# Side-chain changes in a minibinder against an RNase H domain

The target is an RNase H type-1 domain-containing protein from the Patescibacteria group.

Target sequence: MNNSLSIFCDGGARGNPGPAASAFVVRDSTGKTLHKQGFYLGTATNNQAEYQAVIESLKWLLNNCKTDQLVNYYLDSLLVVNQLKGLYKIKDTILKLKYLEIKNLIESGKSNIANFIYIPREQNSPADELVNLTLNKANF

Starting binder sequence: QPSYRSAPQLEGEISQLRVDYRDMREDLETGAVSDPAERAEAREVMRHFQEEIADLKRELARVRAAQ

All structures and binding effects described here are computed predictions, not measurements.

## Glutamine 9 to asparagine

Problem: How does changing the binder's glutamine 9 to asparagine affect binding?

Solution: It erodes predicted binding, so the starting design remains the running best. Gln9, in the first helix, hydrogen-bonds to the target's Asn132. Asparagine keeps the amide but is one carbon shorter and may not reach, though the candidate has no reliable pose to confirm this.

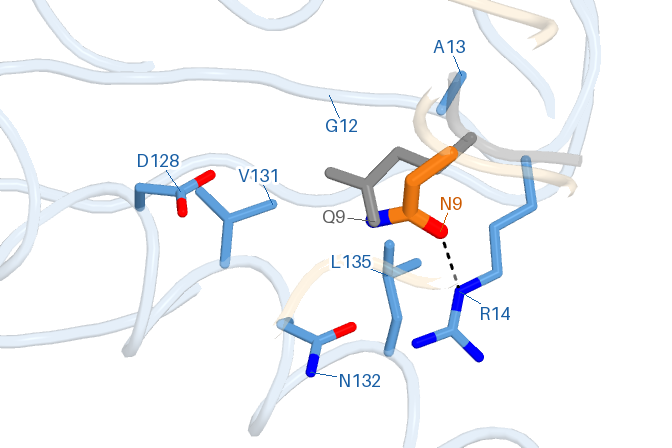
Glutamine 9 to asparagine, with the old side chain gray, the new one orange and target residues, including Arg14 and Asn132, blue. In every panel, a dashed line is a polar contact in that particular model; the text counts only contacts that most of the models share.

## Serine 3 to glutamate, glutamine 9 to methionine, histidine 48 to asparagine

Problem: Would these changes together mature affinity?

Solution: No, predicted affinity falls. In the running best, loop residue Ser3 has no steady partner, Gln9 bonds to target Asn132, and His48, in the second helix, touches target Leu78 and Tyr118. The candidate's placement is uncertain, and no single change can be blamed.

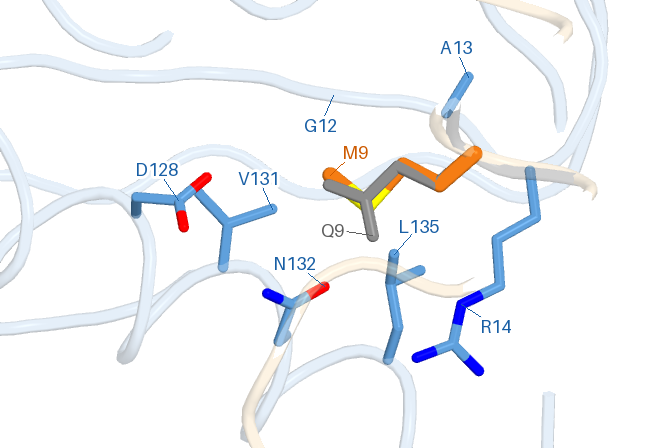
Glutamine 9 to methionine, near target Arg14, Asn132 and Leu135.

## Serine 3 to lysine, arginine 5 to glutamine, serine 15 to glutamine

Problem: What is the binding consequence of this combination?

Solution: Predicted binding is reduced. The binder's Ser3 and Ser15 make little contact, but its loop residue Arg5 forms salt bridges with target Asp76 and Asp128. Losing that positive charge is a plausible cost, although it is not tested alone and the new contacts are unresolved.

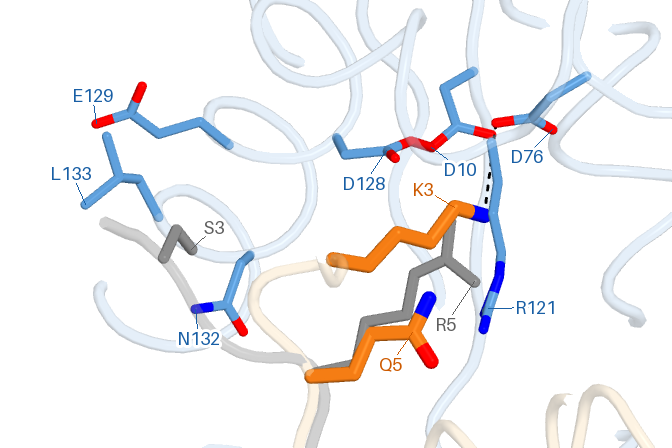
Arginine 5 to glutamine and serine 3 to lysine, with target Asp76, Arg121 and Asp128.

## Aspartate 20 to threonine

Problem: Does this candidate gain or lose affinity compared with the running best?

Solution: It loses a great deal of predicted affinity. Asp20, in the first helix, hydrogen-bonds to target Asn47 and rests against Leu79. No trustworthy pose emerges, but threonine branches near the backbone and lacks the carboxylate, so it may miss that bond.

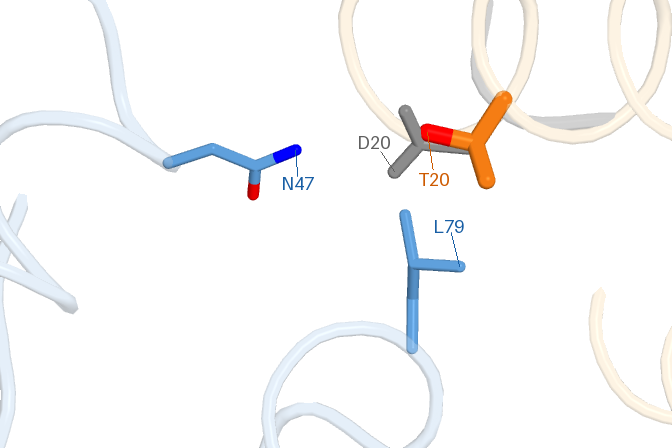
Aspartate 20 to threonine, overlaid on the earlier pose beside target Asn47 and Leu79.

## Glutamate 13 to phenylalanine, glutamine 16 to phenylalanine, histidine 48 to asparagine

Problem: How do these three changes alter binding?

Solution: They sharply erode predicted binding. The binder's Glu13 only grazes target Asn46, whereas its Gln16 hydrogen-bonds to the backbone of target Asn47, and its His48 to target Tyr118. Phenylalanine cannot replace Gln16's bond, but with several changes and no dependable pose, the cause stays open.

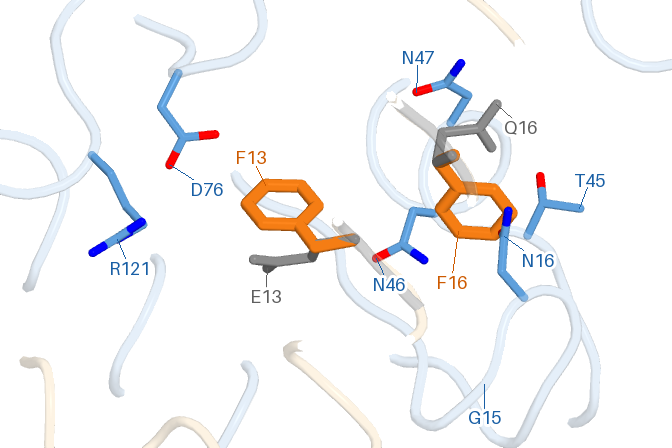
Glutamine 16 and glutamate 13 to phenylalanine, overlaid on the earlier pose near target Asn46, Asn47 and Asp76.

## Glycine 12 to threonine

Problem: Would glycine 12 to threonine count as affinity-maturing?

Solution: No, computed affinity drops steeply. The binder's Gly12, in the first helix, hydrogen-bonds through its backbone to target Asn46. The candidate cannot be placed with confidence, but glycine probably allows a close approach that a branched side chain obstructs.

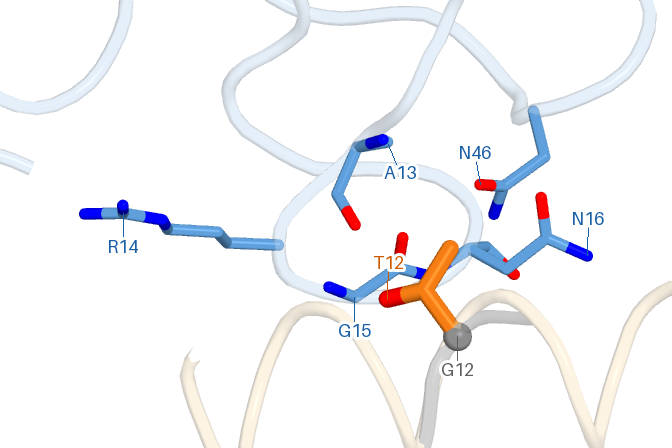
Glycine 12 to threonine, overlaid on the earlier pose near target Gly15 and Asn46.

## Histidine 48 to phenylalanine

Problem: What does histidine 48 to phenylalanine mean for binding?

Solution: Modelled binding is greatly reduced. The binder's His48 lies against target Leu78 and Tyr118 and hydrogen-bonds to the latter. Phenylalanine offers a ring without nitrogens, which suggests that aromatic packing alone is insufficient, although its own contacts are unknown.

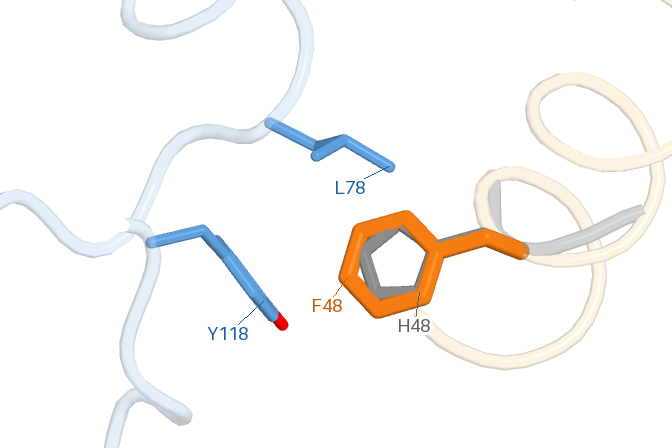
Histidine 48 to phenylalanine, overlaid on the earlier pose beside target Leu78 and Tyr118.

## Glutamine 16 to threonine

Problem: Is affinity gained or lost with glutamine 16 to threonine?

Solution: Much of the predicted affinity is lost. Gln16, in the first helix, nestles among target Asn16, Asn46 and Asn47, bonding to Asn47's backbone. Threonine is probably too short to reach into this polar patch, and no convincing complex results.

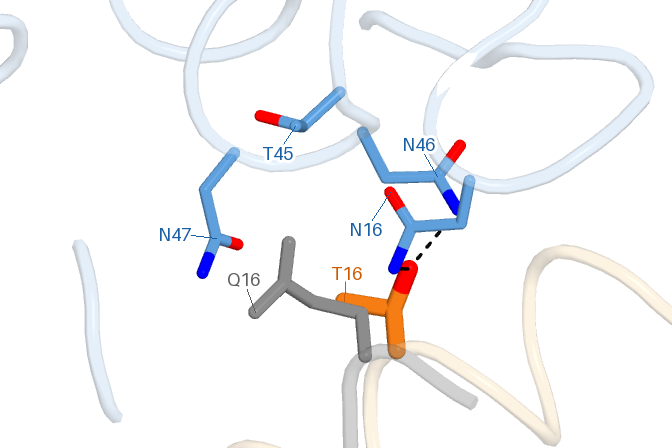
Glutamine 16 to threonine, among target Asn16, Asn46 and Asn47.

## Glutamine 9 to threonine, glutamine 16 to histidine, leucine 56 to aspartate

Problem: What do these changes do to binding?

Solution: They severely erode modelled binding. Both binder glutamines supply hydrogen bonds, and Leu56, in the second helix, leans on target Arg121. Aspartate could in principle pair with that arginine, but gives up leucine's nonpolar surface. The pose is uncertain and the effects cannot be separated.

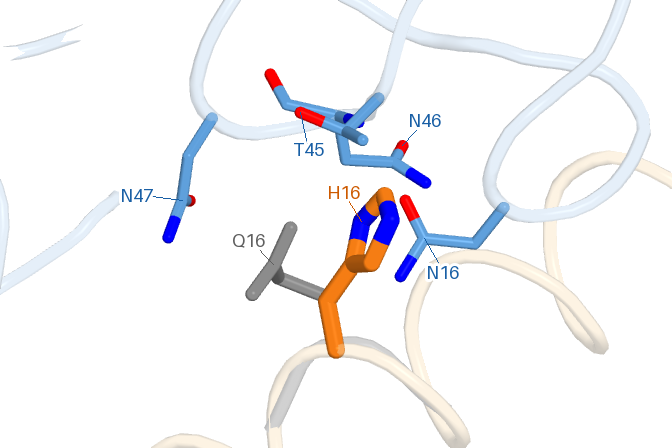
Glutamine 16 to histidine, overlaid on the earlier pose among target Asn16, Asn46 and Asn47.

## Serine 3 to histidine, glutamine 9 to valine, glycine 12 to glutamine

Problem: Is this an affinity-maturing combination?

Solution: No, expected affinity falls a long way. The binder's Ser3 has no stable contact to lose, but valine cannot reproduce Gln9's bond to target Asn132, and glutamine at 12 may crowd target Asn46. Crowding would fit the earlier threonine result at 12, though no reliable structure shows it.

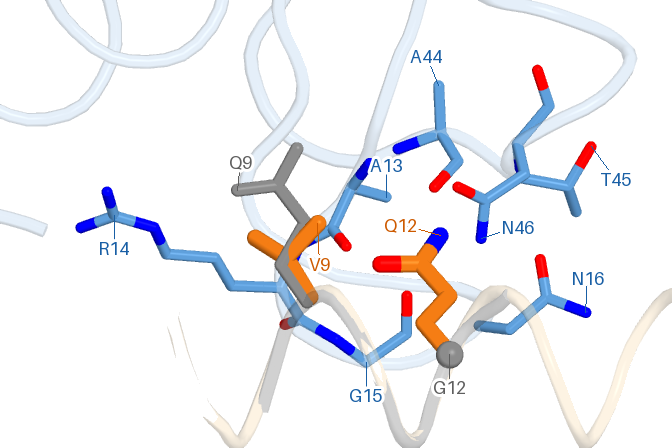
Glutamine 9 to valine and glycine 12 to glutamine, overlaid on the earlier pose near target Arg14 and Asn46.

## Serine 15 to leucine

Problem: What is the binding consequence of serine 15 to leucine?

Solution: Reduced binding is predicted. Ser15, in the first helix, only brushes target Asn16, and the candidate has no settled pose. So faint a contact does not explain the loss.

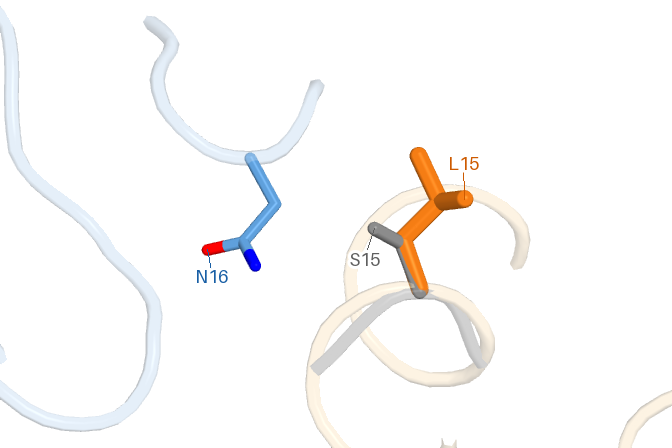
Serine 15 to leucine, beside target Asn16.

## Histidine 48 to valine

Problem: Does histidine 48 to valine gain or lose affinity against the running best?

Solution: It loses predicted affinity, so the starting design still stands. Valine's placement is unclear, but its side chain cannot hydrogen-bond to target Tyr118. Phenylalanine shares that limitation, which may account for both losses.

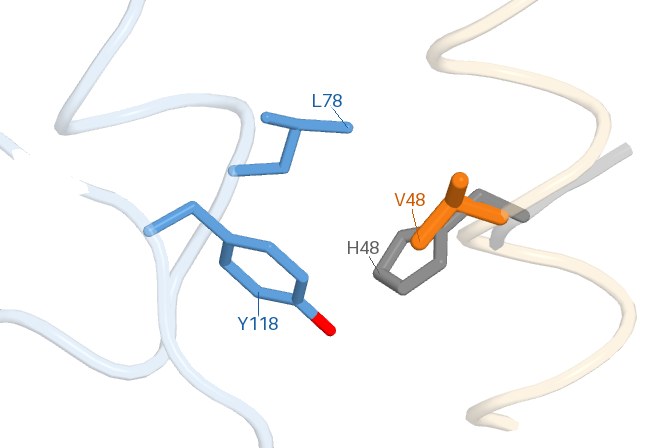
Histidine 48 to valine, beside target Leu78 and Tyr118.

## Glutamate 13 to arginine

Problem: How does glutamate 13 to arginine change binding?

Solution: It strongly boosts predicted binding, and this candidate becomes the running best. Glu13, in the first helix, hardly reaches target Asn46. Arg13 forms a salt bridge with target Asp76, hydrogen-bonds to its backbone and lies against target Arg121. Offering Asp76 a long, positive partner in place of an acid apparently outweighs any repulsion between the two arginines.

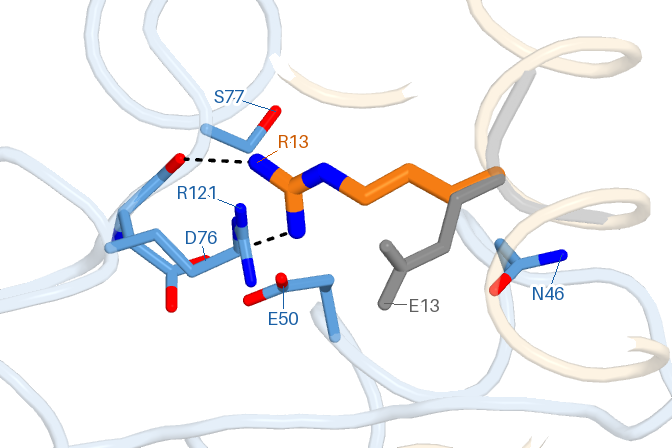
Glutamate 13 to arginine, with target Asn46, Asp76 and Arg121.

## Proline 8 to phenylalanine, glutamine 16 to alanine, histidine 48 to tyrosine

Problem: Would these changes mature the affinity of the Arg13 design?

Solution: No, they erode computed affinity heavily and are not kept. Pro8, in the first helix, sits against target Arg14 and shares a backbone hydrogen bond with target Gly15. The candidate replaces that rigid residue, removes Gln16's amide and enlarges the ring facing target Tyr118. Any of these could contribute, and no credible pose distinguishes them.

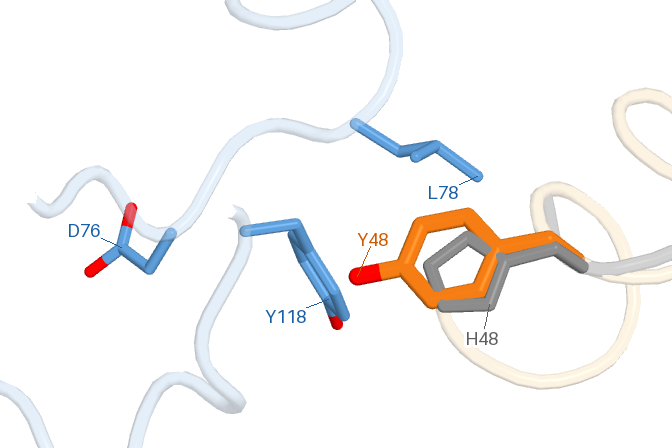
Histidine 48 to tyrosine, overlaid on the earlier pose near target Leu78 and Tyr118.

## Valine 45 to methionine

Problem: What follows for binding from valine 45 to methionine?

Solution: Predicted binding is enhanced, and Met45 joins Arg13 in the running best. Just before the change, Val45, in the second helix, touches only target Leu78. Methionine keeps that contact and adds target Leu79, Asn82 and Tyr88, so its longer, flexible chain seems to fill this largely nonpolar patch better. Elsewhere, binder Arg5 gains packing against target Asp128.

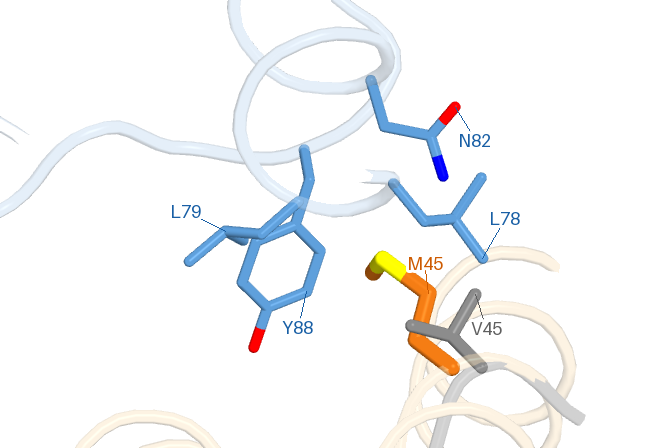
Valine 45 to methionine, with target Leu78, Leu79, Asn82 and Tyr88.

## Glutamine 9 to methionine, methionine 24 to leucine, glutamate 41 to leucine

Problem: Does this candidate gain or lose affinity relative to the running best?

Solution: It gains predicted affinity, and all three changes are carried forward. Beforehand, binder Gln9 hydrogen-bonds to target Arg14 and Asn132. Met9 gives up those bonds and packs against the target's Gly12, Arg14, Asn132 and Leu135. Leu24, in the first helix, keeps Met24's contact with target Tyr88 but loses Leu79. In the second helix, Leu41 trades Glu41's hydrogen bond to target Asn82 for packing against Asn82, Leu87 and Tyr88. Binder Tyr4 also gains contacts with target Asp128 and Asn132.

Broader nonpolar packing may explain the gain, but no change earns the credit alone, and Met9 also appears in an earlier, less favorable combination.

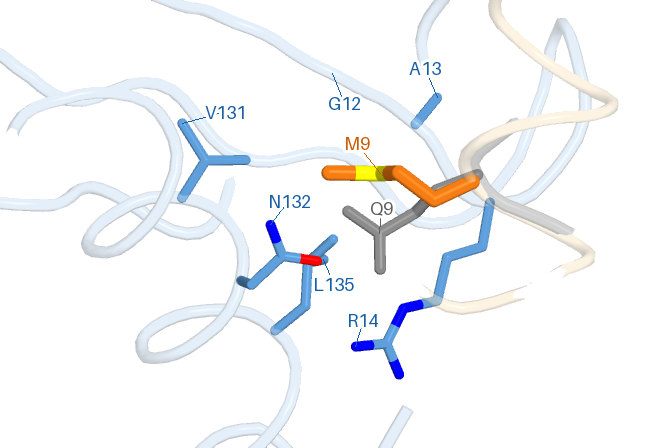
Glutamine 9 to methionine, with target Gly12, Arg14, Asn132 and Leu135.

## Aspartate 20 to glutamate

Problem: How does aspartate 20 to glutamate affect binding?

Solution: It erodes modelled binding and is set aside. Glu20 still bonds to target Asn47 and touches Leu79, but packing is lost between binder Tyr4 and target Asn132, and between binder Phe49 and target Leu79. The extra carbon may preserve the local bond at the price of shifting the binder.

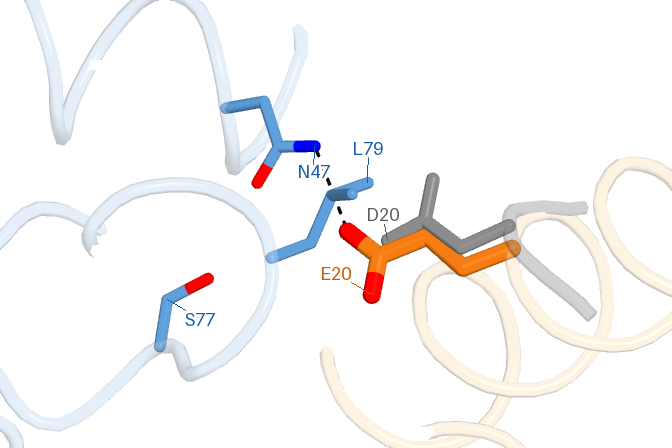
Aspartate 20 to glutamate, with target Asn47, Ser77 and Leu79.

## Leucine 24 to isoleucine

Problem: Would leucine 24 to isoleucine be affinity-maturing?

Solution: No, predicted affinity stays about flat, and the running best keeps leucine. Both isomers rest against target Tyr88, which suggests that this contact is insensitive to where the side chain branches.

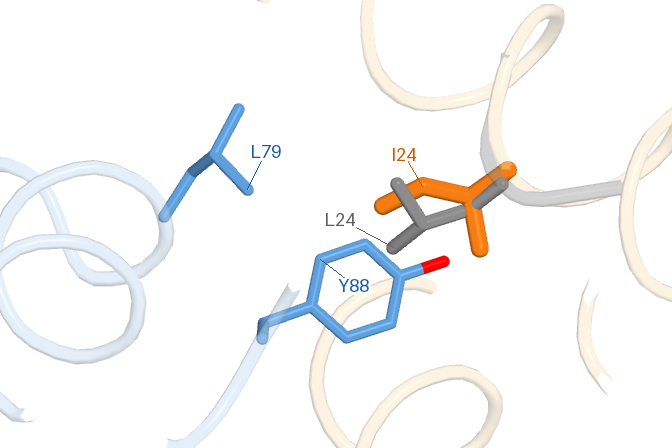
Leucine 24 to isoleucine, beside target Leu79 and Tyr88.

## The overall best design

The best design carries Met9, Arg13, Leu24, Leu41 and Met45. Its complex is modelled with confidence, and it is predicted to bind far better than the start.

Final binder sequence: QPSYRSAPMLEGRISQLRVDYRDLREDLETGAVSDPAERALAREMMRHFQEEIADLKRELARVRAAQ

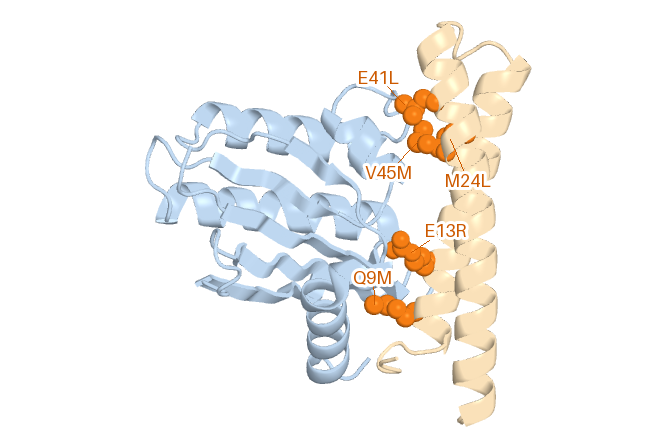
The whole final complex, with the target pale blue, the binder pale orange and side chains that differ from the start as orange spheres.

## What does this target want from a binder?

Along the binder's first helix, the predictions favor a precise polar fit: glycine at 12 beside target Asn46, glutamine at 16 among the target's asparagines, and aspartate at 20 for target Asn47. Arginine at 13, paired with target Asp76, brings the largest predicted gain.

Around the target's Leu78, Leu79 and Tyr88, they favor nonpolar side chains, most clearly methionine at binder position 45, with leucine or isoleucine serving about equally at 24. Leucine at 41 and, farther away, methionine at 9 are supported only as part of a combination. Histidine is preferred at 48, probably because it both packs and hydrogen-bonds with target Tyr118. Salt bridges from binder Arg5, Asp27 and Glu59 to target Asp128, Lys91 and Arg121, respectively, also appear in the model, though none is tested alone.

The predictions argue against adding bulk at 12, placing leucine at 15, replacing the glutamine at 16, using threonine or glutamate at 20, and putting a purely nonpolar side chain at 48.